# A nanobody against a PadR-like transcriptional regulator

A phenylalanine, the only one at the binding site, sits among aliphatic, polar and charged side chains on a helical face of the target, a PadR-like family transcriptional regulator from Eubacteriales. The binder is a 125-residue nanobody. All structures here are computed, and every verdict on binding is a prediction from those models, with nothing measured.

Target sequence: MADFENQLKKGILSMLVLKLLKEKDMYGYEIIQKLEELSEGYHSLKEGTLYPMLYKFEDKGWVESYKVSFDEERKIPRKYYKITEHGKIEAFNQDMAWHILNEKTNKVLKYIDNKGGGNL

Starting nanobody: EVQLVESGGGLVQPGGSLRLSCAASGFTISFFTIAWFRQAPGKEREGVSGISSNIDITYYADSVKGRFTISSDNAKNTVYLQMNSLRPEDTAVYYCARPFYVSRDGYGLEDVTYWGKGTLVTVSS

The predicted pose of the binder on its target:
Amino acid sequence: MADFENQLKKGILSMLVLKLLKEKDMYGYEIIQKLEELSEGYHSLKEGTLYPMLYKFEDKGWVESYKVSFDEERKIPRKYYKITEHGKIEAFNQDMAWHILNEKTNKVLKYIDNKGGGNL
Amino acid sequence: EVQLVESGGGLVQPGGSLRLSCAASGFTISFFTIAWFRQAPGKEREGVSGISSNIDITYYADSVKGRFTISSDNAKNTVYLQMNSLRPEDTAVYYCARPFYVSRDGYGLEDVTYWGKGTLVTVSS
């Protein structure tokens, strides 16, 4: 069921990325690494998916970006992403929608699995 | 089951204070917005205040700003509405609600899925 599982993961990546940025500003690779670390490898986000997503977030006003050079030895500035106040509301709404989805979905599954409690 | 149970209503003189409580069960309040609405006799139900505690955002209707304060105790899964400087026009049944969507301007009646049964607040001499 790789296709089904991948569809589920894709549906929540926006919420996860915005939620990470709600906790602190991050550069792109940092977002990828943190998501993988916290999910124990379950959520793997590729640059080809992440950067178009961040562009859409900026276009919608949910995220802003800025450049920082904090390592003179590297000499390559890093582009950090920062959630906006509008983005914090959007992150909250996506998180709330996730919880509602789980509530309603579990009610259906519980009814189908058992006529008095399908706790598996 | 999702439940919202209001308490703390009663009769109070103008200028007095009351504290309403909304005890939630069946869900964790910090993942949702919890809101207070009120309905005065002969009037439409209207939004009063709301809190989205995970993002530290509160909302107040213009008519109650400066007099009412919303807060939450996430450990007790409870939201409070402290009502000070009460006026006769604050007389209403107060409802606790869980909206499913929040805009930059707050939330409306159409955004609410769960309601409490309400608690009556009467402000009169």

Numbering runs sequentially along each chain and follows no antibody scheme. Each round mutates the template, meaning the best design so far, and is judged against it.

At the start, the binder's CDR1 lies against target Met96, His99 and Ile100, while CDR2 covers Ile89 and Phe92 and reaches Lys22. CDR3 meets target Asn93, Glu103 and Lys104.

## Round 1: F31K

Following F31K, predicted binding drops sharply. In the template, Phe31 of CDR1 rests against target His99, whereas the lysine variant cannot be placed on the target with any confidence. A flexible, charged chain may be a poor substitute for a flat ring beside that histidine. The template is unchanged.

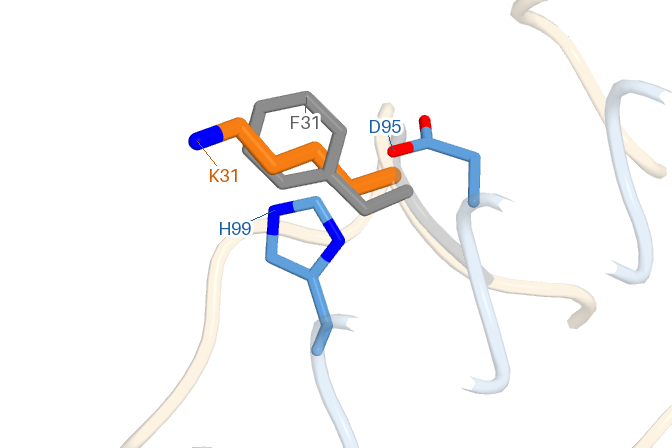
F31K overlaid on the earlier pose near target Asp95 and His99, with the old side chain gray, the new one orange and target residues blue. The close-ups each come from a single predicted structure, whose polar contacts are dashed; a bond that most other predictions lack is treated as absent in the text.

## Round 2: F31S

The complex bearing F31S is likely much looser than the template's. Serine removes the ring that meets target His99, and again no reliable binding mode emerges. With a long side chain and a short one both faring badly, the loss of the ring is a plausible common cause. Phe31 stays.

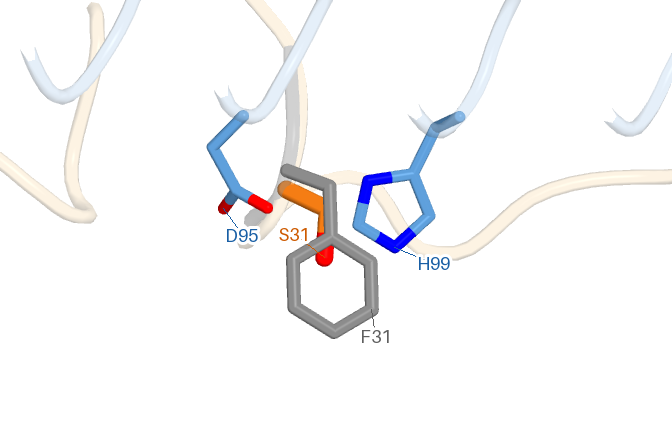
F31S overlaid on the earlier pose, with target Asp95 and His99.

## Round 3: F31H and S52A

The predicted effect of F31H with S52A is favorable for binding. His31 keeps a ring against target His99 and adds a hydrogen bond to Asp95, which a phenylalanine side chain cannot make. In CDR2, Ala52 lies against target Phe92 as serine did, now without a hydroxyl beside the nonpolar ring.

Both changes make chemical sense, but neither is tested alone, so the credit belongs to the pair. The double mutant becomes the template.

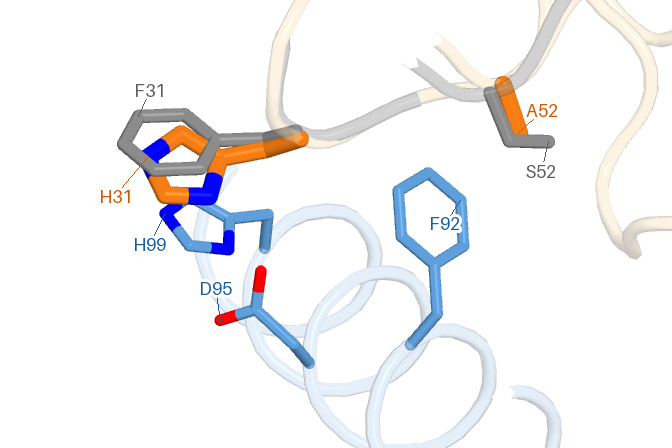
F31H and S52A with target Phe92, Asp95 and His99.

## Round 4: R98K

After R98K, modeled binding is greatly reduced. Arg98, at the base of CDR3, forms a salt bridge with target Glu103, and the lysine variant has no dependable placement. Since the positive charge is preserved, the likely loss is arginine's reach or its broad, flat hydrogen-bonding group. Arg98 is retained.

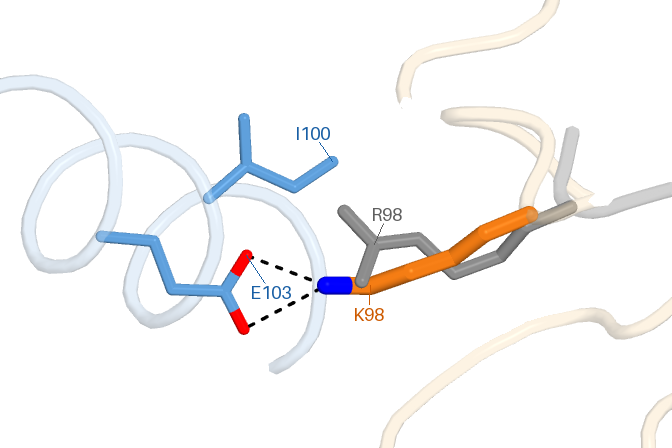
R98K with target Ile100 and Glu103.

## Round 5: R98Y and V102S

With R98Y and V102S together, the complex is expected to be far looser. Tyrosine cannot replace the salt bridge from Arg98 to target Glu103. Val102, also in CDR3, lies against target Phe92 and hydrogen-bonds through its backbone to Asn93, and serine offers that ring less nonpolar surface.

The variant's position on the target is uncertain. Round 4 suggests that losing arginine could be enough, so the cost of Ser102 remains unknown. Neither mutation is kept.

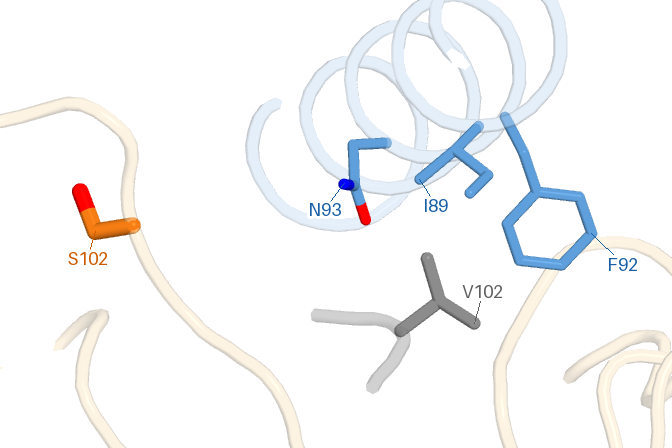
V102S overlaid on the earlier pose, with target Ile89, Phe92 and Asn93.

## Round 6: F100I

F100I is neutral for predicted binding. The binder's Phe100, in CDR3, only grazes target Met96 and Ile100, while isoleucine settles more firmly against Ile100. One hydrophobic side chain seems to serve about as well as the other here, and the template keeps phenylalanine.

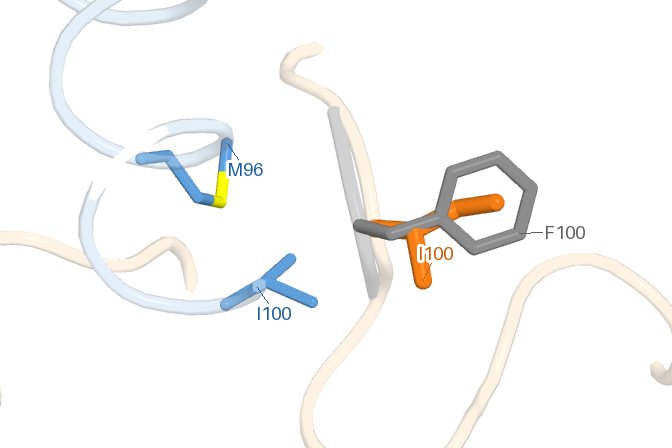
F100I with target Met96 and Ile100.

## Round 7: T113D

Following T113D, predicted binding is enhanced. Thr113, late in CDR3, has no consistent partner on the target, but aspartate forms a salt bridge with target Lys104.

There are possible costs. Asp113 sits near the similarly charged target Glu103, binder Arg98 is now close to target Lys104, and binder Asn54 loses its packing against Phe92. The new ion pair apparently outweighs these, and Asp113 joins the template.

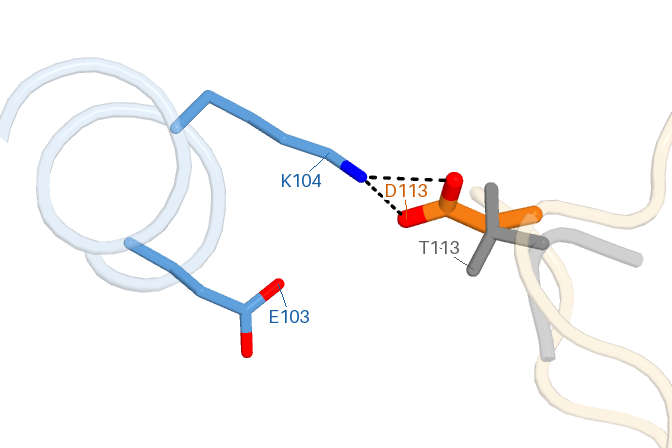
T113D with target Glu103 and Lys104.

## Round 8: F100I

The complex bearing F100I, now alongside Asp113, is likely no different in strength from the template's. As before, light contact with target Met96 and Ile100 gives way to closer packing on Ile100. Agreement across two backgrounds suggests that this closer contact brings no net gain. Phe100 stays.

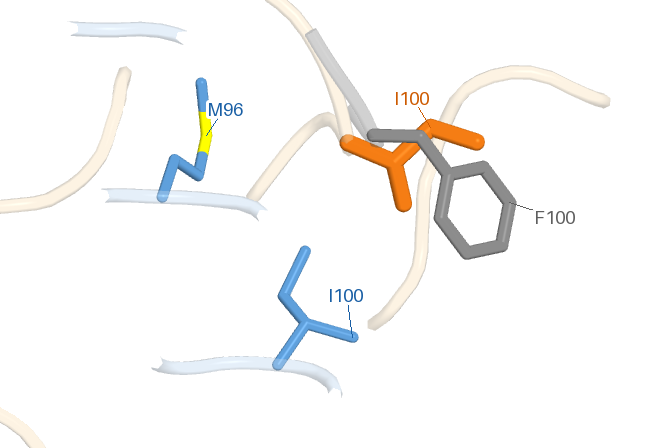
F100I beside target Met96 and Ile100.

## Round 9: G26S

The computed effect of G26S on binding is neutral. Gly26, at the start of CDR1, only brushes target Glu103, and serine does the same. The added hydroxyl finds no steady target partner, as might be expected at the rim of an interface. The mutation is not carried forward.

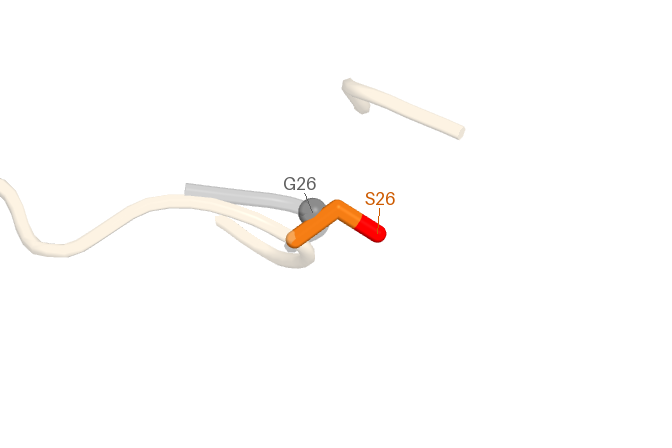
G26S, with no target residue near enough to be drawn.

## Round 10: F100L

With F100L, modeled binding is essentially unaltered. Leucine skims target Met96 and Ile100 much as phenylalanine does. Aromatic and aliphatic residues thus appear interchangeable at binder position 100, although only sizeable hydrophobic ones have been tried. The template stands.

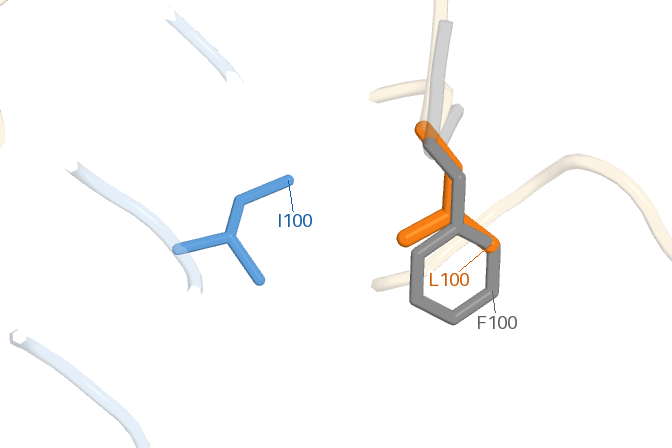
F100L with target Ile100.

## Round 11: T33F

The T33F complex is predicted to be about as tight as the template's. Thr33 in CDR1 rests against target Met96, and so does phenylalanine. Elsewhere, binder Asn54 regains its packing against Phe92, and Val102 picks up Ile89 and Asn93.

The site evidently has room for a ring, but the contacts do not explain why the extra packing brings no benefit. Thr33 remains.

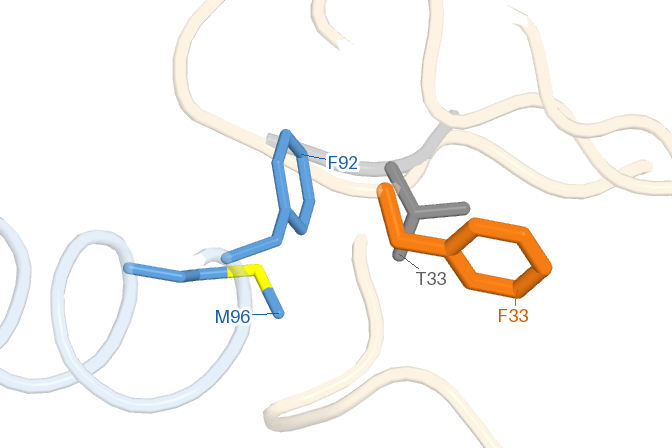
T33F with target Phe92 and Met96.

## Round 12: F32L and I55T

The predicted effect of F32L with I55T is strongly unfavorable. In the template, Phe32 of CDR1 nestles against target Met96, His99 and Ile100, and Ile55 of CDR2 covers Ile89 and Phe92. The variant docks differently, leaving Leu32 without a steady partner and Thr55 against target Lys104.

Trimming hydrophobic side chains in both loops probably undermines the original arrangement, so the new Thr55 contact is best read as a sign of displacement. The individual costs cannot be separated, and both mutations are dropped.

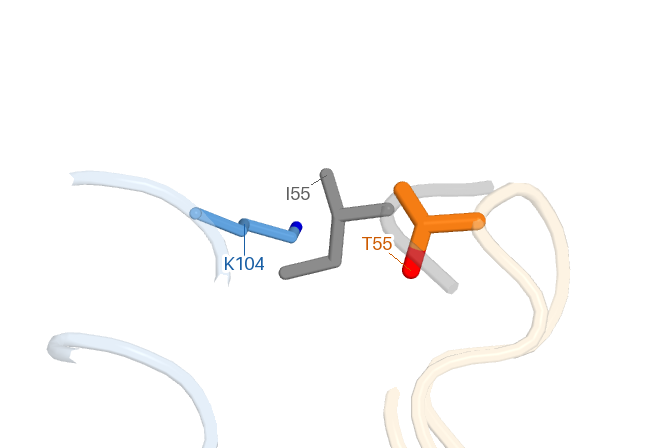
I55T with target Lys104, the old binder overlaid on the new pose.

## Round 13: N54Y

Following N54Y, predicted binding falls steeply. Asn54 in CDR2 makes only glancing contact with target Phe92, yet the tyrosine variant yields no trustworthy docking. That light contact does not account for so large a loss. Tyrosine may crowd the target helix or disturb a loop turn, where asparagine often fits well. Asn54 stays.

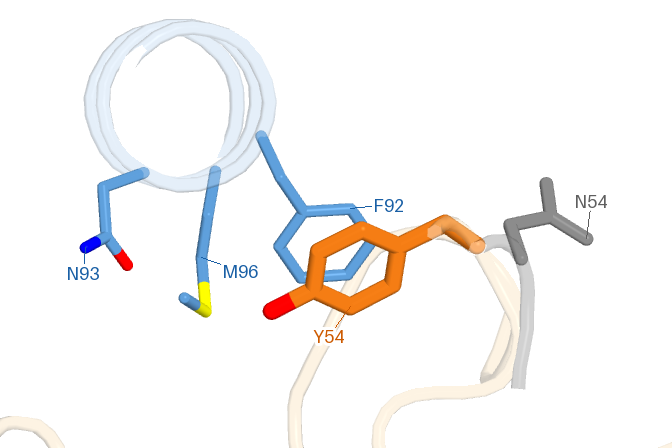
N54Y overlaid on the earlier pose, with target Phe92, Asn93 and Met96.

## Round 14: S30A and Y114F

The complex bearing S30A and Y114F is likely about as stable as the template's. Position 30 in CDR1 only brushes target Phe92, whether serine or alanine. At the end of CDR3, Tyr114 hydrogen-bonds to target Lys104, while phenylalanine lacks the hydroxyl and merely skims Glu103 and Lys104. Binder Val2 gains contact with Glu103.

The hydrogen bond looks dispensable in this combination, perhaps because the template also engages Lys104 through Asp113, though offsetting effects are possible. Neither mutation is adopted.

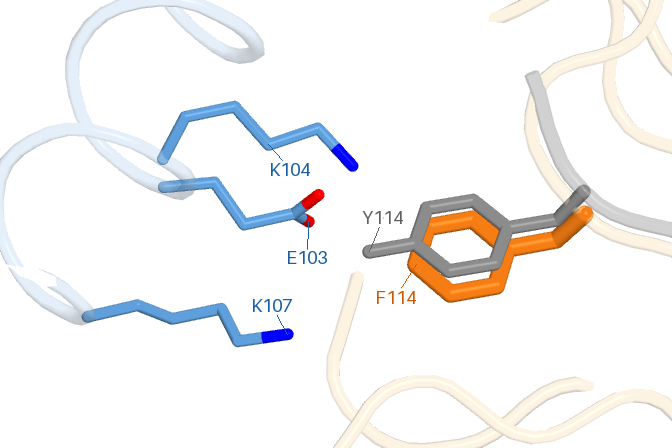
Y114F with target Glu103, Lys104 and Lys107.

## Round 15: Y101D

Y101D is strongly unfavorable for predicted binding. Tyr101 in CDR3 has only light contact with target Asn93 and Met96, and with aspartate the model cannot settle on a binding mode. The old contacts alone do not explain this. A carboxylate may be costly to bury beside the methionine, or the ring may help shape CDR3. Tyr101 is retained.

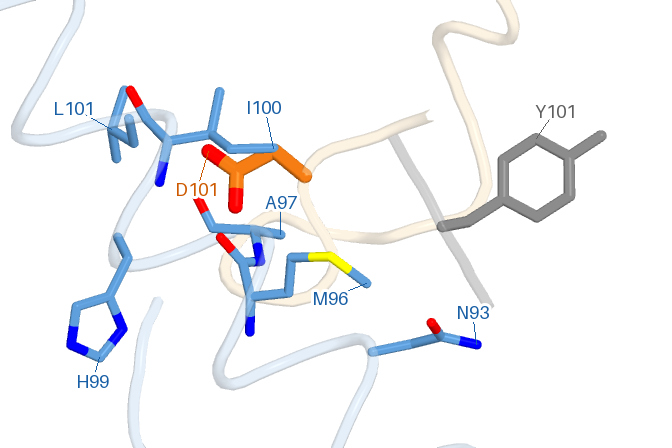
Y101D overlaid on the earlier pose, with target Asn93, Met96, Ala97, His99, Ile100 and Leu101.

## Round 16: T33N

After T33N, modeled binding is reduced. Asparagine lies against target Met96 just as threonine does, so the difference may be in the quality of the contact. Threonine and the phenylalanine of round 11 both offer nonpolar surface to the methionine, whereas asparagine presents a polar amide. The template keeps Thr33.

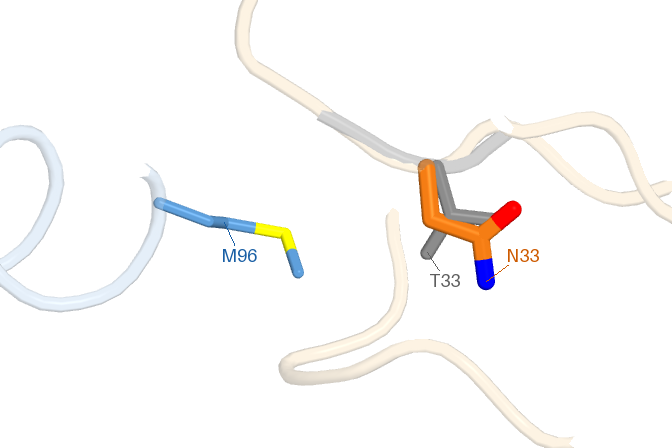
T33N with target Met96.

## Round 17: V102F

The complex bearing V102F is likely tighter than the template's. Like valine, Phe102 lies against target Phe92 and makes the backbone hydrogen bond to Asn93. Binder Asn54 also recovers its packing against Phe92. The larger aromatic side chain plausibly covers the target's ring more fully while leaving the backbone contact intact. Phe102 is carried forward.

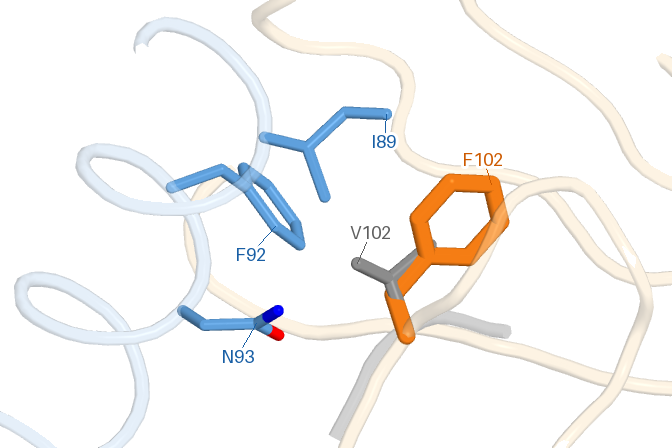
V102F with target Ile89, Phe92 and Asn93.

## The resulting design

The best design overall carries F31H, S52A, V102F and T113D. It is predicted to bind far better than the starting nanobody, although confidence in its modeled interface is only moderate.

Final nanobody: EVQLVESGGGLVQPGGSLRLSCAASGFTISHFTIAWFRQAPGKEREGVSGIASNIDITYYADSVKGRFTISSDNAKNTVYLQMNSLRPEDTAVYYCARPFYFSRDGYGLEDVDYWGKGTLVTVSS

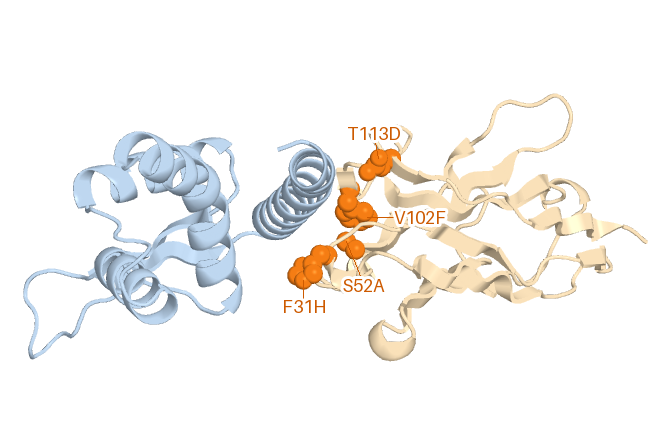
The whole final complex, with the target pale blue, the binder pale orange and side chains that differ from the start as orange spheres.

## What this target wants from a binder

The predictions favor nonpolar cover over target Ile89 and Phe92, supplied by binder Ala52, Ile55, Ile57 and Phe102. At position 102, an aromatic ring does better than valine, with the backbone hydrogen bond to target Asn93 preserved.

Farther along the helix, they favor rings around target Met96, His99 and Ile100. Binder Phe32 spans this patch, and His31, introduced together with Ala52, adds a hydrogen bond to Asp95. Position 33 accepts threonine or phenylalanine against Met96, and binder position 100 accepts phenylalanine, isoleucine or leucine.

For the charged residues, the models favor arginine at binder position 98 opposite target Glu103, and aspartate at 113 opposite target Lys104. The binder's own Arg104 pairs with target Glu85 in the final model, but its contribution is untested.

The predictions argue against lysine or serine at binder position 31, lysine at 98, asparagine at 33, tyrosine at 54 and aspartate at 101. They also disfavor the pairs F32L with I55T and R98Y with V102S. Light contact is no guarantee that a position is free to change: Gly26 and Phe100 tolerate the substitutions tried, while those at Asn54 and Tyr101 come at a large predicted cost.